# A minibinder for an Enterococcus FeoA-like protein

The target is a ferrous iron transporter FeoA-like domain-containing protein from Enterococcus: MNILQANMHQTYEISKIKTDEKVTKRLQDLGIVPKSEVVLIQLSKESGVIVLKNSRLALATEILSQIEITEKKTRVQWIPLDEVKIGERVKVISIHGEGAVKRRLMDMGVTKNVEILVRKVAPLGDPIEVVLRGYNLSLRKAEATLILVERQVSEDE

The starting binder has 65 residues: SNHMFRIPIKRGGYDIVFTAEGGVFVLEVTENEDVDDEDVPDVEITDEELLELYEEAKEIYERLQ

The predicted pose of the binder on its target:
């Protein structure tokens, strides 16, 4: 399967690059190589946005269709914070949204690489209570959906 | 060879670079490592805006060919 067929916000592993040699070399210089992790985070008819390591890249769909991927075992997933289950610990990857909302979240300590524990979700479905940096924080669901997090699956073997 | 086209775009706390080389058009976004909490810009770049910038930069490049 290729990147255009990926489920959005799901982590995949790059398996093969079908482009010609010059294009392949350019993609490799960007970090697009076999065994690298990739997430599709936005797609339109002619281009899409992927995340590798710490950067967002916009590329033509013609190129994305030539990058083969495979599903990974569920050791790491990138999902919106509002999809995290109670009791799970996650790490912030990015904050999507308007500058004012992003600024407010960052002021409250929601920054890249911060660990968040989802403690509870209010019965009325409104705030999600989390623990980060040693303190409690209540987030609106609309705010939590803007926070992309890395969910770690414990594999202690 | 030195035939990579680069269009730098400064937007808020992000470094954005469009490049065109070998038939590959890329817009890359990285965060400024010097951004601290007090000076986070009001302006943000969404993934949708990133695609718009990509298409605009591609159009500029193609007109120069």

The binder's third strand pairs with a target strand at R56 and A58. On one side, the binder's sheet meets target V23, R26 and L30. On the other, its helix covers target Q42, S47, G48 and V49.

All structures and shifts in binding described here are computed, and none has been checked by experiment. Each candidate is made from the incumbent, the best design so far, and compared with it.

## The paired strand and the helix

Q: Binder L27 makes a backbone hydrogen bond with target A58, and binder E55 bonds to target S47 near the like-charged E46. What does L27→W/E55→N do?

A: Predicted affinity falls. No reliable bound structure emerges, so the cause cannot be assigned to either change.

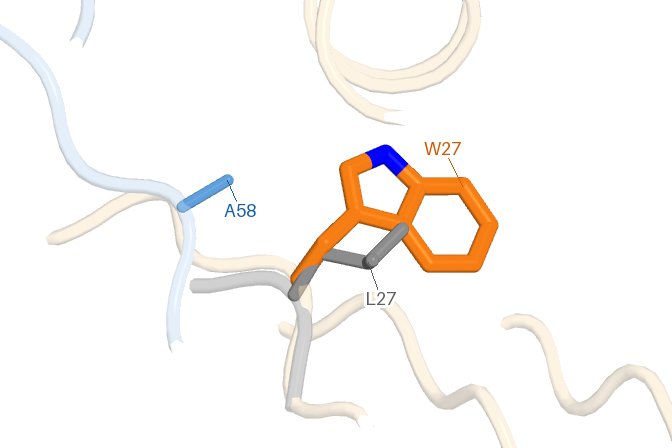
L27→W beside target A58, with the old side chain gray, the new one orange and the target blue. Only one of the repeated predictions is pictured each time, with dashes for its possible hydrogen bonds; the text counts only contacts that most of the models share.

Q: Binder E31 forms a salt bridge with target K102, while binder L51 rests on target Q42, S47, G48 and V49. What about E31→R/L51→K?

A: Predicted affinity falls, and the binder's placement becomes uncertain. Lysine may be poorly suited to that uncharged patch.

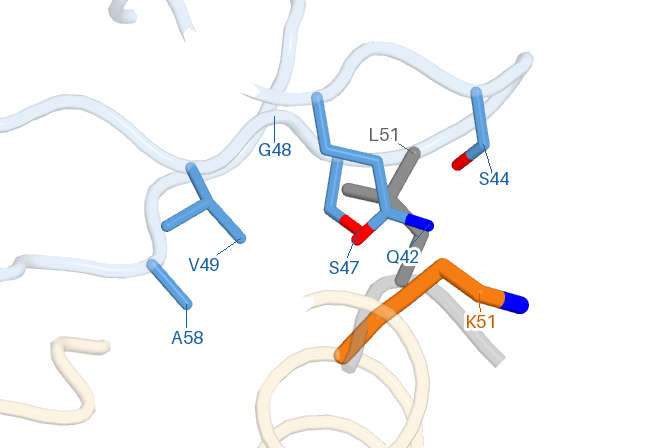
L51→K among target Q42, S47, G48 and V49.

Q: And E31→R alone, replacing that same partner of target K102?

A: Predicted affinity holds steady, and the starting design stays. The arginine only grazes target K112. The bridge seems dispensable, which points to L51→K as the previous candidate's problem.

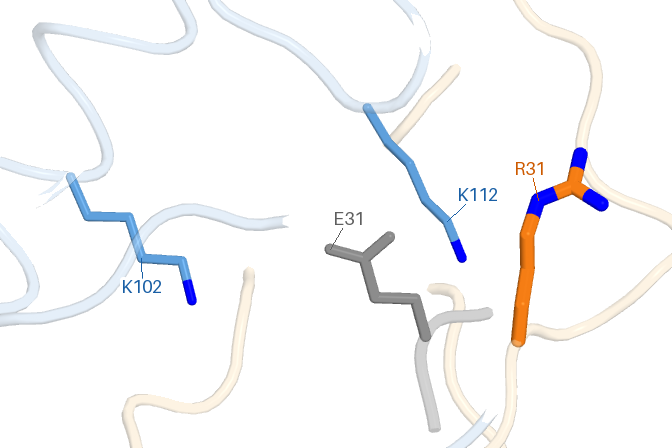
E31→R with target K102 and K112.

Q: Binder E28 lies against target L57. Binder D47 touches target I41 and Q42, bridges to R56 and hydrogen-bonds to H96. What follows from E28→V/D47→N?

A: Predicted affinity rises, making this the incumbent. Binder N47 keeps the packing and hydrogen-bonds to target R56. The new valine makes only light contacts, but binder V26 now reaches target L57. Removing a charge beside that leucine may help, though neither change is tested alone.

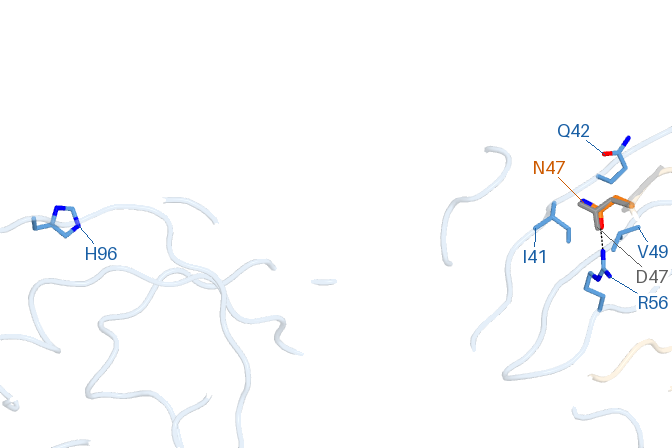
D47→N near target I41, Q42, R56 and H96.

## The flanks of the site

Q: Binder L51 covers target Q42 and S47 through V49. Does moving its branch point, with L51→I, matter?

A: Predicted affinity is about level, so the change is not kept. Isoleucine loses target Q42 but covers the rest, apparently doing much the same job.

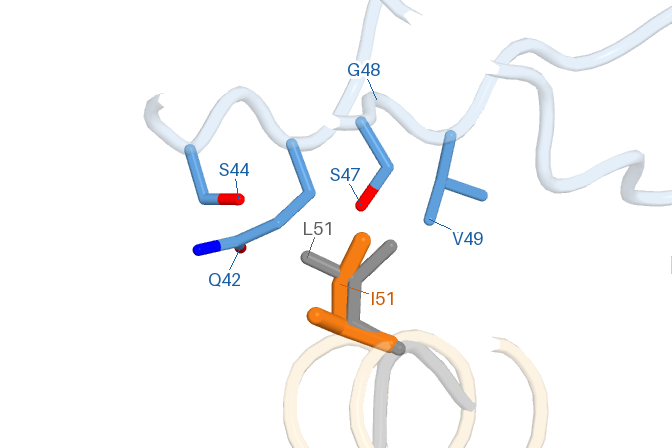
L51→I overlaid beside target Q42, S47, G48 and V49.

Q: Binder E21 both leans on target R26 and pairs with its charge. How does E21→L fare?

A: There is little movement in predicted affinity, and the incumbent stands. Leucine hardly reaches the arginine. New contacts may compensate: binder M4 meets target R26, and binder E31 bridges to target K112.

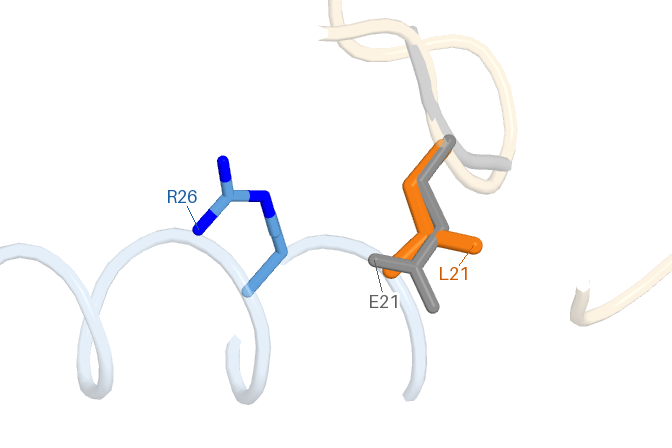
E21→L overlaid beside target R26.

## Around the target's central strand

Q: Binder L27 holds target A58 through its backbone. What happens with L27→R?

A: Predicted affinity falls sharply, with no dependable complex to inspect. Arginine could make the same backbone bond, so that contact does not explain the loss. Perhaps leucine helps hold the binder's strand in shape.

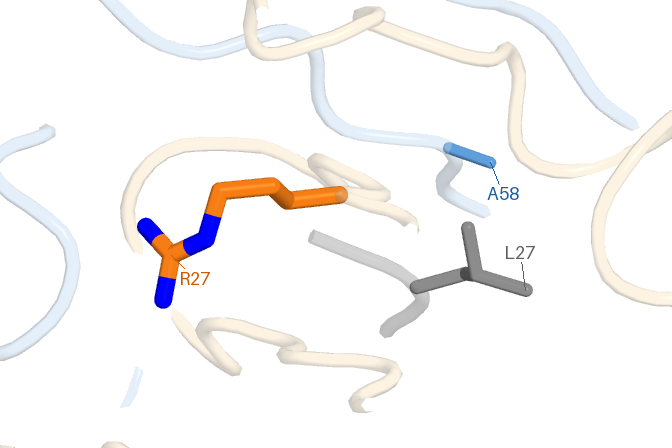
L27→R placed on the earlier pose, beside target A58.

Q: Binder Y54 lies over target S47, A58 and L59 and bonds to the backbone of A60. What if it changes along with A58's backbone partner, in L27→Y/Y54→I?

A: The fall in predicted affinity is large, and the binding geometry is unresolved. Isoleucine lacks tyrosine's reach and hydroxyl, but losing binder L27 could be enough by itself.

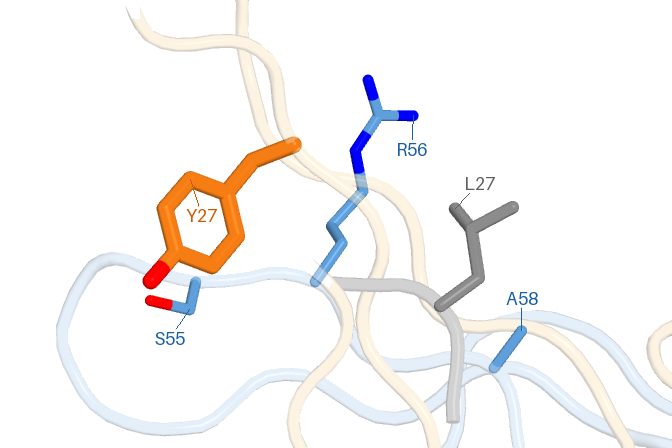
L27→Y placed on the earlier pose, near target S55, R56 and A58.

Q: What about polar residues at those two neighbours of target A58, L27→E/Y54→Q?

A: Again predicted affinity falls steeply, without a trustworthy structure. Lost hydrophobic packing is a plausible cause, though the two positions cannot be separated.

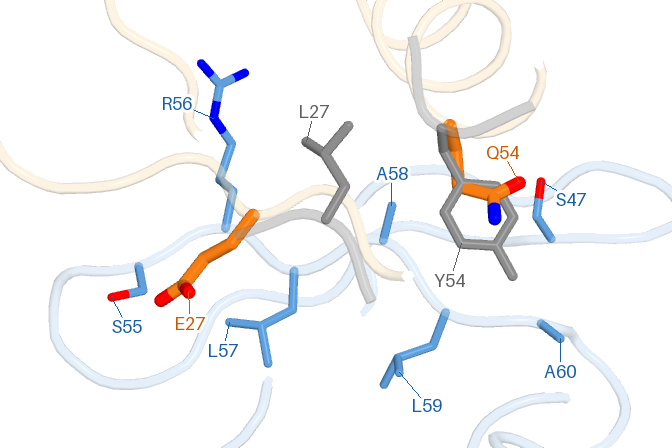
L27→E/Y54→Q placed on the earlier pose, along target S47 and S55 through A60.

Q: Binder V29 pairs with the backbone of target R56, while binder N47 bonds to that arginine and touches target I41 and Q42. What does V29→M/N47→D bring?

A: Predicted affinity is essentially unchanged, and the incumbent remains. Methionine adds packing against target R56, aspartate restores the salt bridge, and binder V28 meets target L57. Binder I45 loses its backbone bond to the arginine, so gains and losses may cancel.

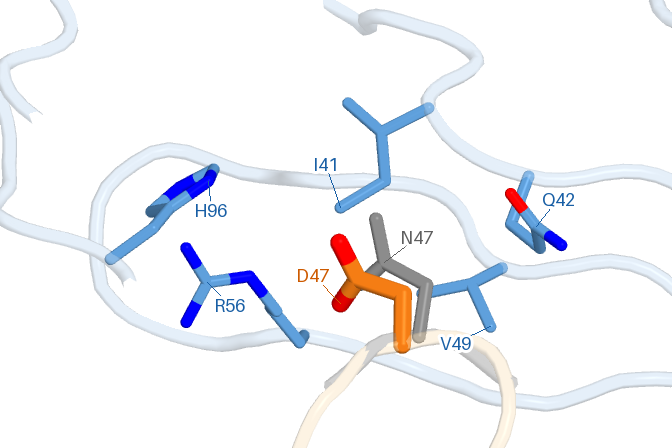
N47→D overlaid near target I41, Q42 and R56.

## The sheet and the helix face

Q: Binder E21 pairs with target R26, and binder L51 covers the patch around target G48. How about E21→Y/L51→I?

A: Predicted affinity rises, and both changes enter the incumbent. Tyrosine lies against target R26, and isoleucine adds target S44 to the patch. Since L51→I alone is neutral, tyrosine or the combination is probably responsible. A flat ring may suit arginine better than leucine does.

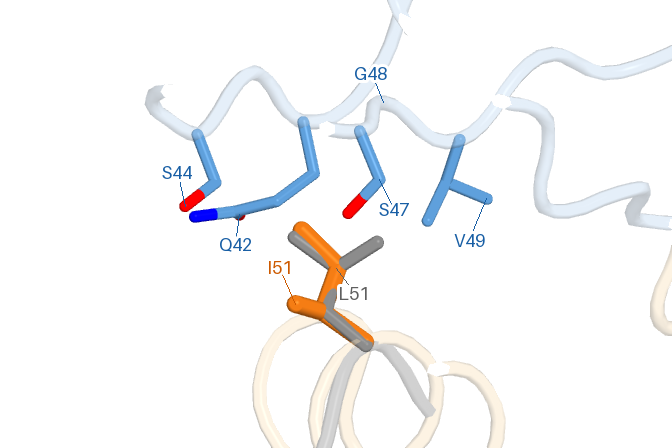
L51→I overlaid among target Q42, S44, S47, G48 and V49.

Q: Binder I51 now occupies that patch, and binder V29 still bonds to the backbone of target R56. What comes of V29→W/I51→E?

A: A steep fall in predicted affinity follows, with no convincing placement. Like lysine earlier, glutamate may be costly to bury here, although tryptophan's bulk could also contribute.

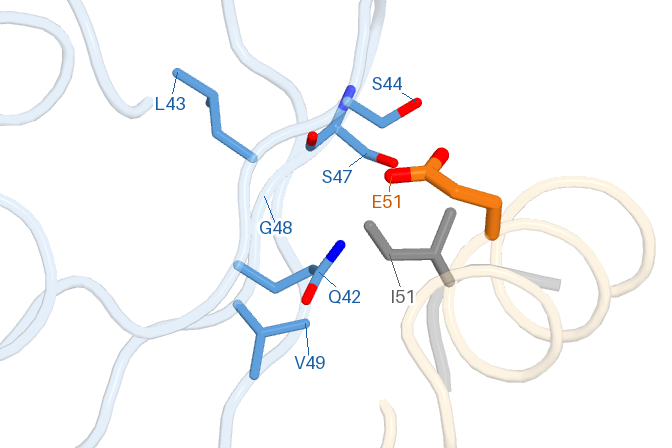
I51→E placed on the earlier pose, near target Q42, S44 and V49.

Q: Binder L50 sits against target V49 and R56. What does L50→I do?

A: Predicted affinity rises greatly, giving a new incumbent. Isoleucine touches the same two residues, so its own contacts do not explain the gain. Elsewhere, binder V28 settles against target L57 and binder T30 bonds to target S55, suggesting that the paired strand seats better.

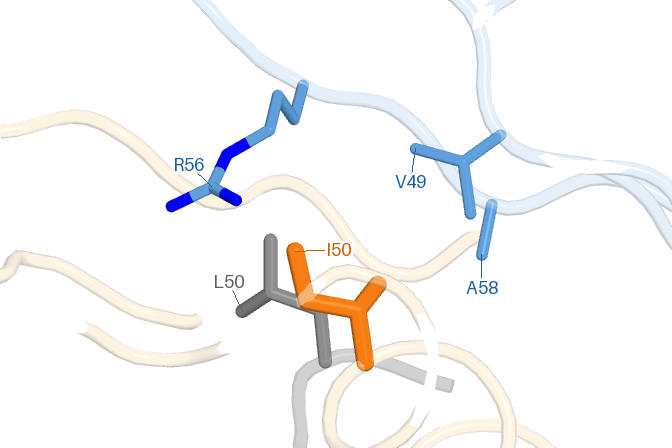
L50→I with target V49, R56 and A58.

Q: Binder Y14 skims target R56 and K102, while binder I50 contacts target V49 and R56. How does Y14→W/I50→M compare?

A: Predicted affinity falls heavily. Methionine adds target L57, but tryptophan finds no stable partner. Binder Y21 loses target R26, and binder T30 loses target S55. Possibly an unbranched side chain undoes the seating that isoleucine provides, but the tryptophan may share the blame.

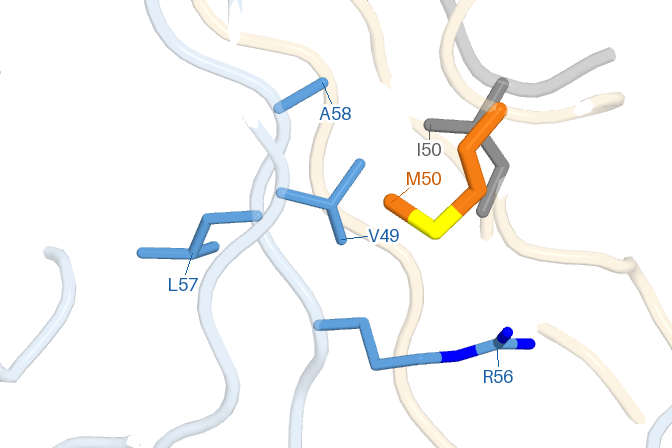
I50→M beside target V49, R56 and L57.

## The leucine patch and the polar rim

Q: Binder V26 nestles among target L30, L57 and L59, while binder F25 brushes target A58 and L59. What about F25→L/V26→A?

A: Predicted affinity falls. Position 25 stays marginal, and alanine makes only faint contacts, probably leaving the leucine patch underfilled.

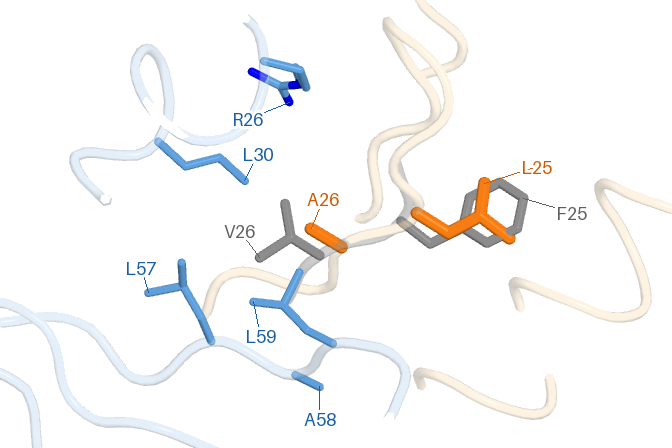
F25→L/V26→A facing target L30, L57, A58 and L59.

Q: Binder E31 now bridges to target K112. Binder N47 touches target I41 and Q42, bonding to the I41 backbone and to R56. What results from E31→Q/N47→Y?

A: Predicted affinity falls a long way, and no clear bound arrangement appears. Since position 31 tolerates arginine, the likelier cause is a bulky ring displacing asparagine's hydrogen bonds.

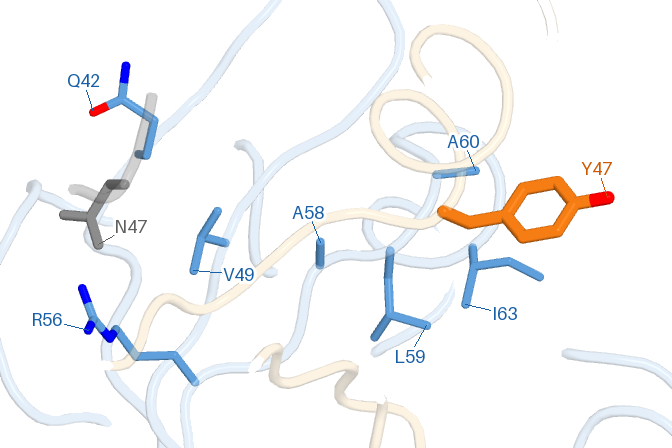
N47→Y placed on the earlier pose, near target Q42, V49 and R56.

Q: Binder V26 contacts the three target leucines, and binder E55 bonds to target S47 near E46. Where does V26→W/E55→T lead?

A: Predicted affinity falls. Tryptophan reaches target R26, L30 and L59, but binder V24 loses target R26 and binder V28 loses target L57. Threonine makes no lasting contact. Crowding by the ring, the lost hydrogen bond or both may be responsible.

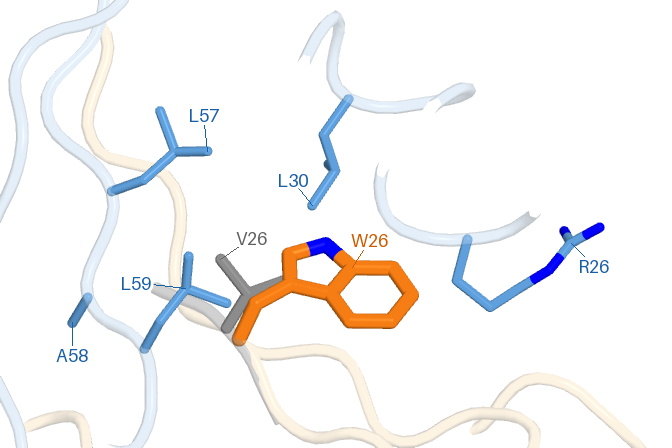
V26→W among target R26, L30, L57 and L59.

## The whole interface

The best design of the series carries E21→Y/E28→V/D47→N/L50→I/L51→I, and its predicted affinity is far above that of the start.

Its sequence is: SNHMFRIPIKRGGYDIVFTAYGGVFVLVVTENEDVDDEDVPDVEITNEEIIELYEEAKEIYERLQ

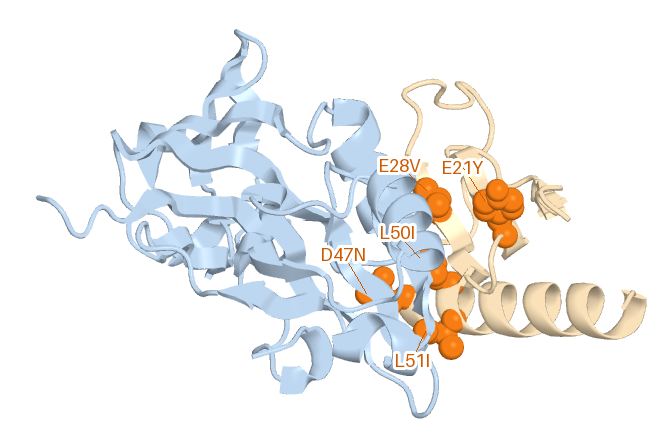
The final complex, with the target pale blue, the binder pale orange and the changed side chains as orange spheres.

The predictions favor a binder strand that pairs with target A58 and R56 through the backbones of positions 27 and 29, with leucine retained at 27. Binder valines at 24, 26 and 28 cover the adjoining hydrophobic surface, and tyrosine at 21 lies against target R26.

On the binder's helix, they favor isoleucine at 50, the clearest single gain, and leucine or isoleucine at 51. Position 47 suits a small polar partner for target R56, either asparagine or aspartate. Binder Y54 supplies packing and a hydrogen bond, though it is never tested alone.

The binder's salt bridges at 21 and 31 appear replaceable. The predictions argue most directly against arginine at 27. With less certainty, because the changes come in pairs, they also discourage charge at 51, a ring at 47, methionine at 50, and anything much smaller or larger than valine at 26.